Q: What chemical problem does a binder face on the Ottowia blue light sensor protein, if the binder is a nanobody? Here are the two starting sequences, numbered straight along each chain.
Target: MLIDYFLYTSCLPDDADASSVPAIVKQARALNASAGITGVLAFDGECFVQYVEGPPDAVQKLAAALARDTRHTRFKLHTQGSIELAERRFSAWQMGYADMDVAGEDLVIPTLAGLDGDAALDYFLNHAPALDFA
Starting nanobody: QVQLQESGGGLVQPGGSLRLSCTASESILSFFYMGWYRQISGKERELVARIRIVIDKTDYSDSVKGRFTITRDNTKNTVYLQMNSLKRGDTAVYYCNAVRVRNGKKTDIWGQGTQVTVSS

In silico complex, binder last:
């Protein structure tokens, strides 16, 4: 199947705290399920990384919406594209924690934020299985 | 400064139950983690149970899994630890903990601790 995808990092605004994130996640889960979007949002208490895959039109609309969204700052698109996959990389849209104190196999958002292109995507995909999802 | 107040500790017989409470001086929705650690005499403080506040997911140590349950009431800014089937080995000072992330750093906030003693 032909899908579009993107991977970005961002952070909460300096004057915000984590209390807004549960409502953001609830809305995103509902909208992404209806749009056929799968992927992962990870949160480390301050910053996000998200991988999104799905129908080209739905993914393009979501990318535009995220770029305009004022509930986060320091938005950086690390990679995007179109790819032919036999099956999705993720079966649903999920959210997880990226604990910054754990070394080794865990996803570290600052480390990923320093990578570009396929290196960032490879890092994400290799570390995403260690996330504990809700 | 955020403050945490524990209550509910005490003396209980083996097989008994206790419920600990921890109330924060502000909304717990802003925390990354909130939960309980304990310090058994002569040992280092260890995780008992915690909630990943944003995703509402719980973590338990293996030694308490199936016997202890952590819950929360956001309207009261309170986290609870229901401790069932208590054993003498559960005797410890239990500390409430909350974690906030700011400027790339995790900050731990601790309560004063509450004693739980399991003895006949």
């Amino acid at each position: 199947m032909l899908i579009d995808y993107f991977l970005y990092t961002s952070c909460l605004p300096d004057d915000a705290d984590a209390s807004s994130v549960p409502a953001i996640v609830k809305q995103a889960r509902a909208l992404n399920a209806s749009a056929g979007i799968t992927g992962v949002l990870a949160f480390d208490g301050e910053c996000f990384v998200q991988y999104v895959e799905g129908p080209p039109d739905a993914v393009q609309k979501l990318a535009a919406a995220l770029a305009r969204d004022t509930r986060h700052t320091r938005f950086k698109l690390h990679t995007q594209g179109s790819i032919e996959l036999a099956e999705r990389r993720f079966s649903a849209w999920q959210m997880g924690y990226a604990d910054m104190d754990v070394a080794g196999e865990d996803l570290v958002i600052p480390t990923l934020a320093g990578l570009d292109g396929d290196a960032a995507l490879d890092y994400f995909l290799n570390h995403a299985p260690a996330l504990d999802f809700a | 400064q955020v403050q945490l107040q524990e209550s509910g500790g005490g003396l209980v017989q083996p097989g008994g139950s206790l419920r600990l409470s921890c109330t924060a001086s502000e909304s717990i929705l802003s925390f990354f983690y909130m939960g309980w650690y304990r310090q058994i005499s002569g040992k280092e403080r260890e995780l008992v149970a915690r909630i990943r506040i944003v995703i509402d997911k719980t973590d338990y140590s293996d030694s308490v899994k199936g016997r202890f349950t952590i819950t929360r009431d956001n309207t009261k800014n309170t986290v609870y630890l229901q401790m069932n089937s208590l054993k003498r080995g559960d005797t410890a000072v239990y500390y409430c903990n909350a974690v906030r992330v700011r400027n790339g750093k995790k900050t731990d906030i601790w309560g004063q601790g509450t004693q739980v003693t399991v003895s006949s």

A: The site mixes grease with a lot of negative charge. The target's Val21, Pro22, Phe43 and Tyr97 offer hydrophobic surface, while Asp14, Asp15, Asp17, Asp44, Glu46, Asp99, Asp101 and Asp132 crowd around them. A binder has to cover the first group and answer the second. In the starting design, CDR1 places Phe32 against the target's Phe43 and Tyr97, and Tyr33 hydrogen-bonds Asp99. In CDR2, Val54 covers the hydrophobic patch while Arg52 and Lys57 form salt bridges with Asp132. In CDR3, Val101 packs near Glu46, and Lys106 pairs with Asp99 and Asp101. All of this, structures and binding outcomes alike, is computed, not measured, and may be mistaken.

Q: Take that start as the parent. Could three swaps together, serine 30 to aspartate and tyrosine 33 to phenylalanine in CDR1 and aspartate 59 to glutamate in CDR2, weaken the interaction with the target?

A: Yes, the prediction is a much weaker binder, so the parent stays. Ser30 packs on the target's Asp17, Tyr33 packs on Tyr97 and hydrogen-bonds Asp99, and Asp59 already sits close to Asp132, a like charge. The new design has no reliable modelled placement, so its contacts cannot be read. One plausible factor is that Asp30 adds negative charge beside Asp17, but the three swaps are not separated.

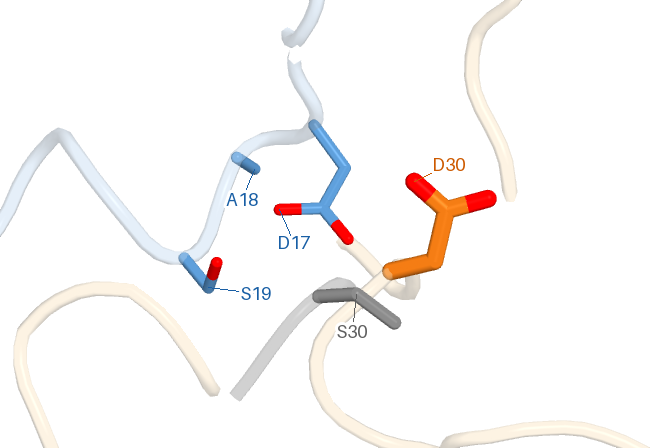
Serine 30 to aspartate near the target's Asp17, Ala18 and Ser19, with the old side chain gray, the new one orange and the target blue. These views use one predicted model apiece and draw its polar contacts as dashes; only those that persist from model to model count as bonds in the text.

Q: Is it correct to say that the variant with arginine 52 to threonine in CDR2, plus arginine 102 to histidine and lysine 106 to tyrosine in CDR3, outperforms the parent in predicted binding?

A: Incorrect; it is expected to underperform by a wide margin, and the parent is unchanged. Arg52 packs on the target's Tyr97 and pairs with Asp132, Lys106 pairs with Asp99 and Asp101, and Arg102 only grazes Glu46. No trustworthy pose shows what replaces these contacts. Losing positive charge on an acidic surface is a likely contributor, though no single swap can be blamed.

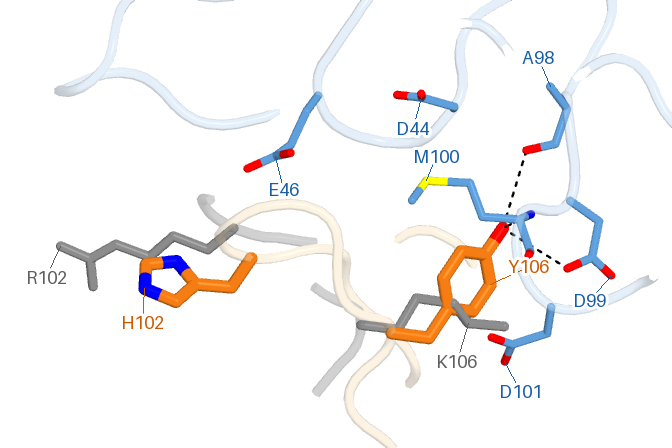
Lysine 106 to tyrosine and arginine 102 to histidine, near the target's Asp44, Glu46, Ala98, Asp99, Met100 and Asp101.

Q: True or false: glycine 104 to arginine, in CDR3, would cost the binder some of its predicted binding to the target.

A: False; it is predicted to gain binding, and Arg104 joins the parent. Gly104 offers only a backbone hydrogen bond to the target's Glu46. Arg104 keeps that bond, packs on Glu46 and adds salt bridges with Asp44 and Glu46. Elsewhere, Arg52 gains a hydrogen bond to the backbone of Asp132 and Lys57 packs on Ala134. The swap is alone here, so the gain is its own, probably because a positive side chain now meets two acids.

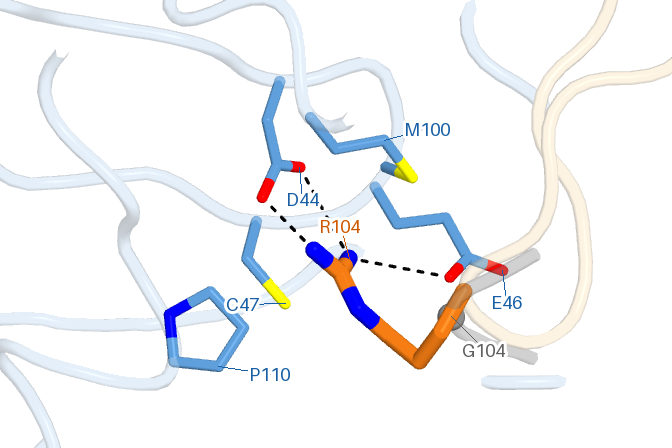
Glycine 104 to arginine, near the target's Asp44, Glu46, Cys47, Met100 and Pro110.

Q: Could phenylalanine 32 to tyrosine, valine 54 to proline and arginine 104 to serine, one swap in each CDR, weaken the interaction?

A: Yes, by a large predicted margin, and the parent stays. The binder shifts on the target. Tyr32 leaves Phe43, Asp44 and Tyr97 for Met100 and a hydrogen bond to Asp99, keeping only Gly45. Pro54 still packs on Tyr97 but loses Val54's backbone hydrogen bond to it and its contacts with Val21, Phe43 and Met95. Ser104 hydrogen-bonds Glu46 but, being uncharged, cannot replace arginine's salt bridges. That may matter, but the design does not isolate it.

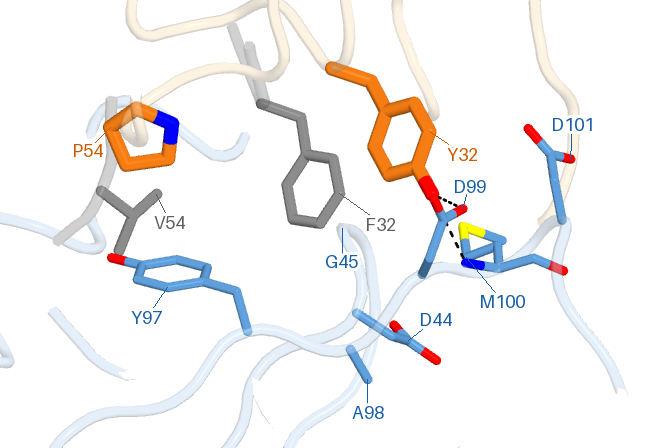
Phenylalanine 32 to tyrosine and valine 54 to proline, near the target's Asp44, Gly45, Tyr97, Ala98, Asp99, Met100 and Asp101.

Q: Is it correct to say that the variant with serine 30 to lysine in CDR1 and isoleucine 55 to tryptophan in CDR2 outperforms the parent in predicted binding?

A: Incorrect; it is predicted to be worse, though not drastically, and the parent stays. Trp55 actually gathers contacts, spreading over the target's Val21, Val25, Phe43, Met95, Gly96 and Tyr97. Lys30 gives up Asp17 and comes only loosely near Asp15. Meanwhile Phe32 loses its backbone hydrogen bond to Tyr97, and Tyr33 loses both Tyr97 and Asp99. Perhaps the bulky tryptophan is accommodated at CDR1's expense, but the lysine could share the blame.

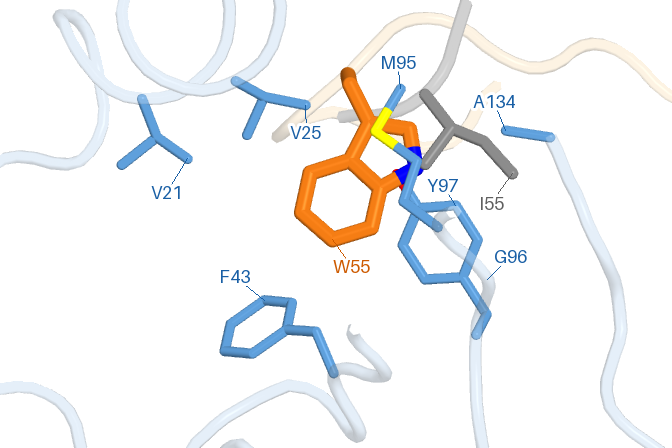
Isoleucine 55 to tryptophan, near the target's Val21, Val25, Phe43, Met95, Gly96, Tyr97 and Ala134.

Q: True or false: phenylalanine 32 to leucine, isoleucine 53 to lysine and arginine 104 to lysine would together cost the binder some of its predicted binding.

A: True, a great deal of it, so the parent keeps Phe32, Ile53 and Arg104. Phe32 packs on the target's Phe43, Asp44, Gly45 and Tyr97, Ile53 makes a backbone hydrogen bond to Tyr97, and Arg104 pairs with Asp44 and Glu46. The new design settles into no dependable pose. Leucine stays greasy but loses the aromatic ring, and Lys104 keeps the positive charge, so the contacts leave the size of the drop unexplained.

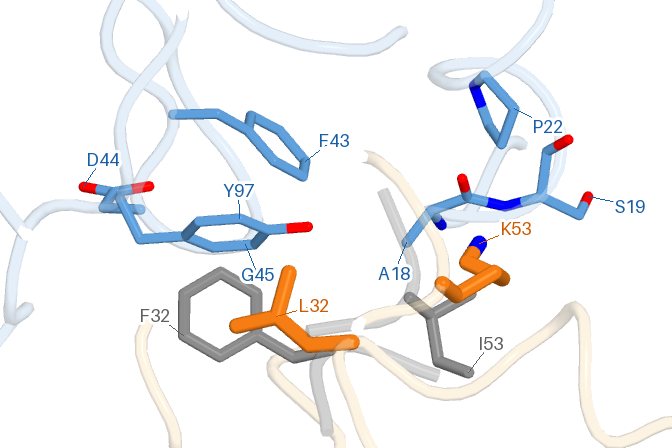
Phenylalanine 32 to leucine and isoleucine 53 to lysine, near the target's Ala18, Ser19, Pro22, Phe43, Asp44, Gly45 and Tyr97.

Q: Could phenylalanine 32 to tyrosine in CDR1, paired with isoleucine 55 to aspartate in CDR2, weaken the interaction?

A: Unlikely; the pair is predicted to strengthen it, and Tyr32 and Asp55 both enter the parent. Tyr32 still packs on the target's Phe43, Asp44 and Gly45, and its side chain now hydrogen-bonds the backbones of Phe43 and Ala98. It gives up Phe32's contacts with Tyr97. Asp55 keeps Tyr97 but drops Met95 and Ala134. Elsewhere, Arg50 forms a salt bridge with Asp99. Tyrosine's added polar group probably helps, but the two swaps arrive together, and nothing in the contacts explains why an acid suits position 55.

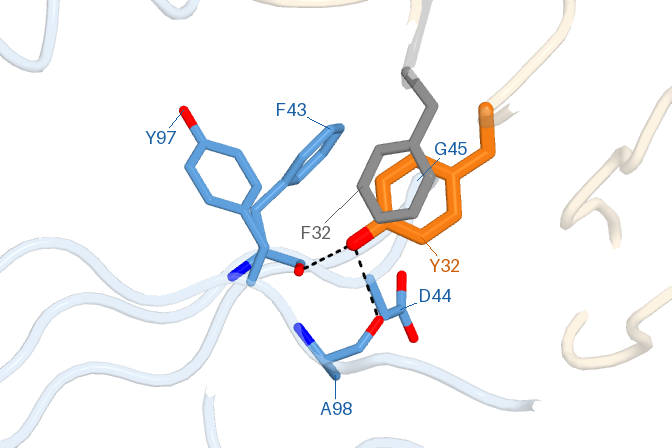
Phenylalanine 32 to tyrosine, near the target's Phe43, Asp44, Gly45, Tyr97 and Ala98.

Q: Is it correct to say that the variant with leucine 29 to isoleucine and tyrosine 32 to glutamine, both in CDR1, outperforms this parent in predicted binding?

A: Incorrect; it is predicted to fall far behind, and the parent stays. Leu29 packs on the target's Asp17, and Tyr32 holds Phe43, Asp44, Gly45 and the backbone of Ala98. The model gives no clear placement for the replacements. Glutamine is polar but has no aromatic ring, which may be part of the problem; the isoleucine cannot be ruled out.

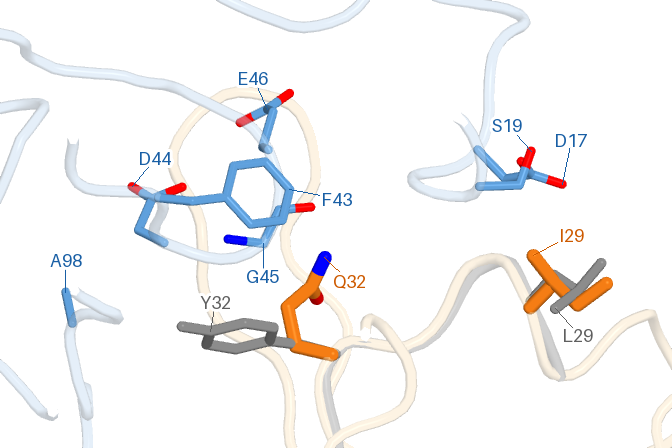
Tyrosine 32 to glutamine and leucine 29 to isoleucine, laid onto the earlier design's pose near the target's Asp17, Ser19, Phe43, Asp44, Gly45, Glu46 and Ala98.

Q: True or false: leucine 29 to isoleucine, tyrosine 32 to arginine and lysine 106 to serine would cost the binder some of its predicted binding.

A: True, and the predicted loss is large; the parent is kept. Besides the Leu29 and Tyr32 contacts just described, this design puts at risk Lys106, which packs on the target's Met100 and pairs with Asp101. Again the modelled pose is too uncertain to compare. Serine removes a positive charge facing an acid, a reasonable partial explanation, but three changes at once leave the cause open.

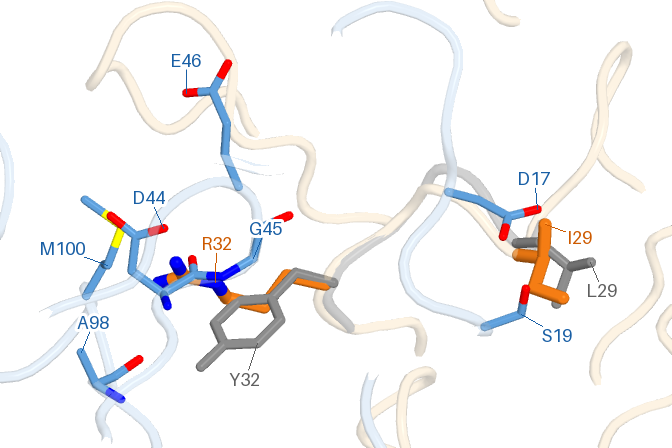
Tyrosine 32 to arginine and leucine 29 to isoleucine, laid onto the earlier design's pose near the target's Asp17, Ser19, Asp44, Gly45, Glu46, Ala98 and Met100.

Q: Could leucine 29 to methionine, alone in CDR1, weaken the interaction?

A: Unlikely; predicted binding should stay similar, and the parent keeps Leu29. Met29 packs on the target's Asp17, as leucine does, and also reaches Ser19. The two side chains are similar in size and both hydrophobic, which fits so small an effect.

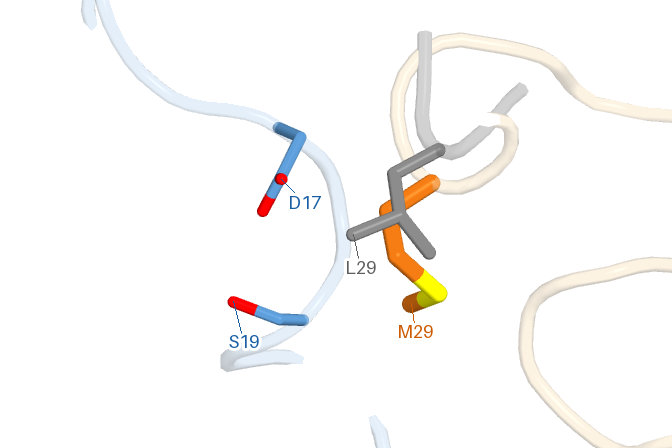
Leucine 29 to methionine, near the target's Asp17 and Ser19.

Q: Is it correct to say that the valine 101 to glycine variant, changed only in CDR3, outperforms the parent in predicted binding?

A: Incorrect; it is predicted to be far worse, and Val101 stays. Valine packs on the target's Asp44, Gly45, Glu46 and Met100. Gly101 loses Asp44 and only brushes the other three. Contacts also disappear between Leu29 and Asp17 and between Arg104 and Pro110. With one swap, the loss belongs to position 101, most simply because glycine has no side chain to fill the space.

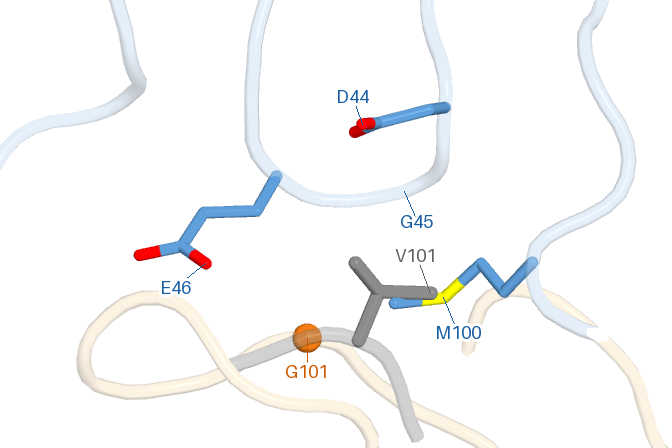
Valine 101 to glycine, near the target's Asp44, Gly45, Glu46 and Met100.

Q: True or false: leucine 29 to methionine and serine 30 to tyrosine in CDR1, with isoleucine 53 to leucine in CDR2, would cost the binder some of its predicted binding.

A: False; it is predicted to gain, and all three swaps are carried forward. Met29 packs on the target's Asp17, Ala18 and Ser19, with a backbone-to-backbone hydrogen bond to Ala18. Ser30 has no lasting contact in the parent, whereas Tyr30 packs on Ala16 and Asp17 and hydrogen-bonds the backbone of Asp15. Position 53 makes no steady contact before or after. Ser27 gains a hydrogen bond to Asp17, while Val54 loses Pro22. Since methionine alone changes little, tyrosine's larger, aromatic reach is a likely source of the gain, but the combination leaves that unproven.

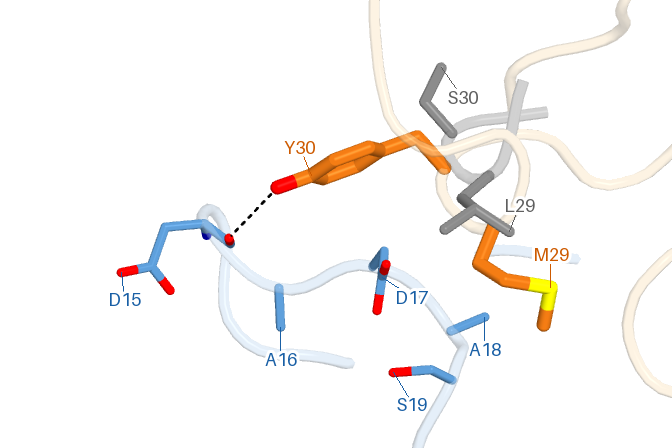
Leucine 29 to methionine and serine 30 to tyrosine, near the target's Asp15, Ala16, Asp17, Ala18 and Ser19.

Q: Could arginine 52 to tyrosine, the only swap and in CDR2, weaken the interaction?

A: Yes, it likely weakens it greatly, so Arg52 remains. Tyr52 still packs on the target's Tyr97 and hydrogen-bonds Asp132, but the salt bridge to Asp132 is gone. Lys57 picks up Tyr97, Phe133 and Ala134, while CDR1 loses Ser27 and Met29 from Asp17 and Tyr30's bond to the Asp15 backbone. The likely lesson is that a neutral hydrogen bond does not make up for the lost charge pair.

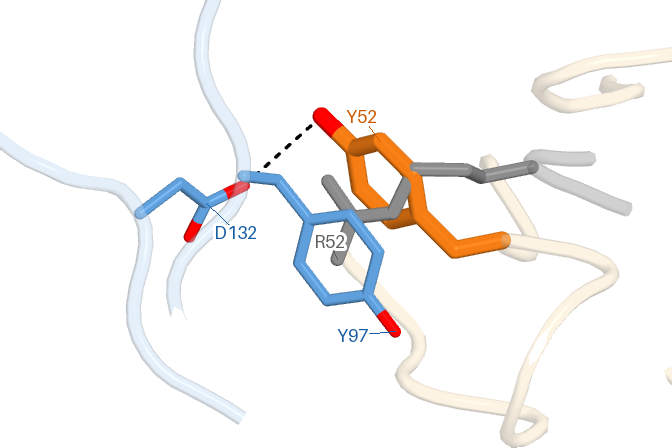
Arginine 52 to tyrosine, near the target's Tyr97 and Asp132.

Q: Is it correct to say that the variant with serine 27 to lysine and tyrosine 30 to phenylalanine in CDR1, plus arginine 52 to glycine in CDR2, outperforms the parent in predicted binding?

A: Incorrect; a large loss is predicted, and the parent stands. Lys27 finds no steady partner, where Ser27 hydrogen-bonds the target's Asp17. Phe30 keeps Asp17 but loses Ala16 and the bond to Asp15's backbone. Gly52 hardly reaches Tyr97 and leaves Asp132, although Arg50 and Tyr33 now engage that acid. Removing Arg52's charge probably hurts, but the shares of the three swaps are unknown.

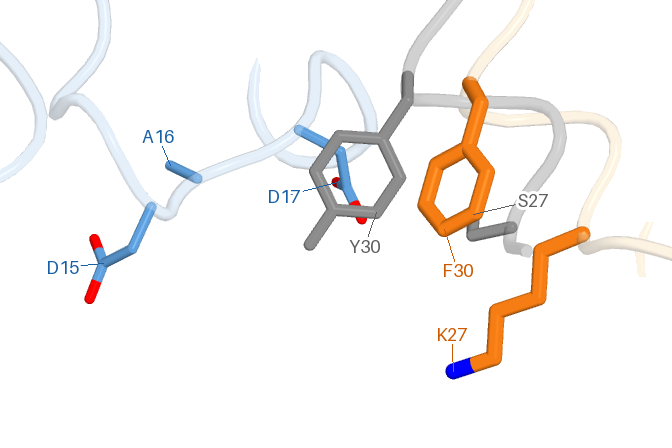
Tyrosine 30 to phenylalanine and serine 27 to lysine, near the target's Asp15, Ala16 and Asp17.

Q: True or false: tyrosine 32 to arginine, this time alone in CDR1, would cost the binder some of its predicted binding.

A: True, and heavily; Tyr32 stays in the parent. Arg32 looks busy: it forms a salt bridge with the target's Asp99, packs on and hydrogen-bonds Tyr97, and hydrogen-bonds the backbone of Asp44. But it abandons Tyr32's packing on Phe43 and its bonds to the backbones of Phe43 and Ala98. Asp55 also loses Tyr97, and Val101 loses Gly45 and Glu46. A plausible reading is that charge cannot stand in for an aromatic ring here.

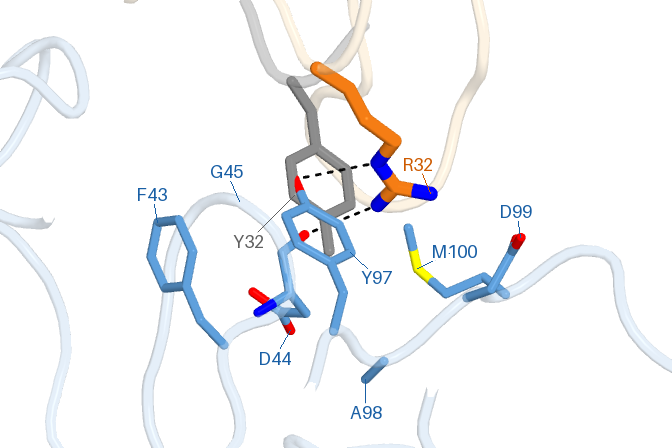
Tyrosine 32 to arginine, near the target's Phe43, Asp44, Gly45, Tyr97, Ala98, Asp99 and Met100.

Q: Could tyrosine 30 to arginine and tyrosine 32 to isoleucine in CDR1, with arginine 52 to lysine in CDR2, weaken the interaction?

A: Yes, a large predicted loss, and the parent is retained. Arg30 keeps the target's Asp17 and the bond to Asp15's backbone but leaves Ala16. Lys52 preserves both the Tyr97 packing and the Asp132 salt bridge. Ile32 packs only on Gly45 and Tyr97, and both of Tyr32's hydrogen bonds vanish. Isoleucine's nonpolar side chain cannot make them, so position 32 is a reasonable suspect, not a proven one.

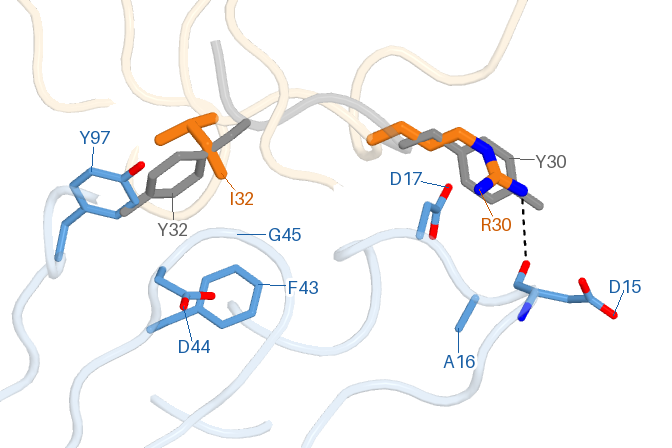
Tyrosine 32 to isoleucine and tyrosine 30 to arginine, near the target's Asp15, Ala16, Asp17, Phe43, Asp44, Gly45 and Tyr97.

Q: Which design ends up best, and what does this target want from a binder?

A: The best is the parent carrying Met29, Tyr30, Tyr32, Leu53, Asp55 and Arg104, predicted to bind far better than the start.
Final nanobody: QVQLQESGGGLVQPGGSLRLSCTASESIMYFYYMGWYRQISGKERELVARIRLVDDKTDYSDSVKGRFTITRDNTKNTVYLQMNSLKRGDTAVYYCNAVRVRNRKKTDIWGQGTQVTVSS

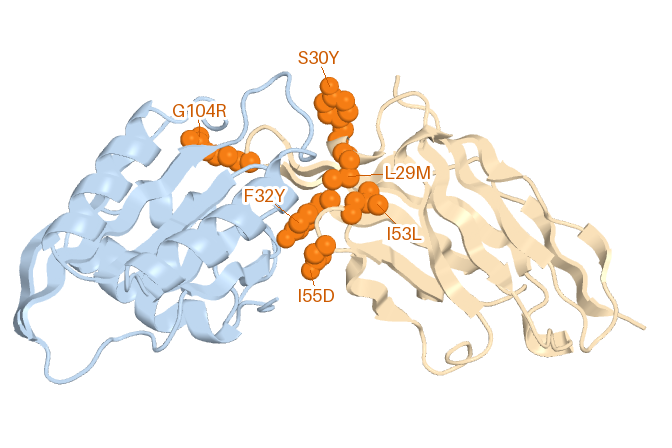
The whole final complex, with the target pale blue, the binder pale orange and the side chains that differ from the start as orange spheres.

The predictions favor a tyrosine at binder position 32, against the target's Phe43 and Gly45. Arginine fails there on its own, and leucine, glutamine and isoleucine fail in company; even tyrosine sits in one losing combination. Position 52 wants arginine, facing Asp132: tyrosine alone fails, and threonine, glycine and lysine appear only in losing groups. Position 101 needs a side chain with some bulk, such as valine, not glycine. Arginine at 104 helps by itself, although in the final model it packs on Pro110 and keeps its backbone bond to Glu46 without the earlier salt bridges.

Other lessons are softer. Tyrosine at 30 looks useful along the Asp15 to Asp17 loop, and methionine at 29 is at least harmless. Aspartate at 55 is accepted beside Tyr32, for reasons the contacts do not show. Lys57 also pairs with Asp132 but is never varied. Avoid giving up positive charge near the target's acids, yet do not trade a well-placed aromatic for charge, or assume that more contacts mean tighter predicted binding.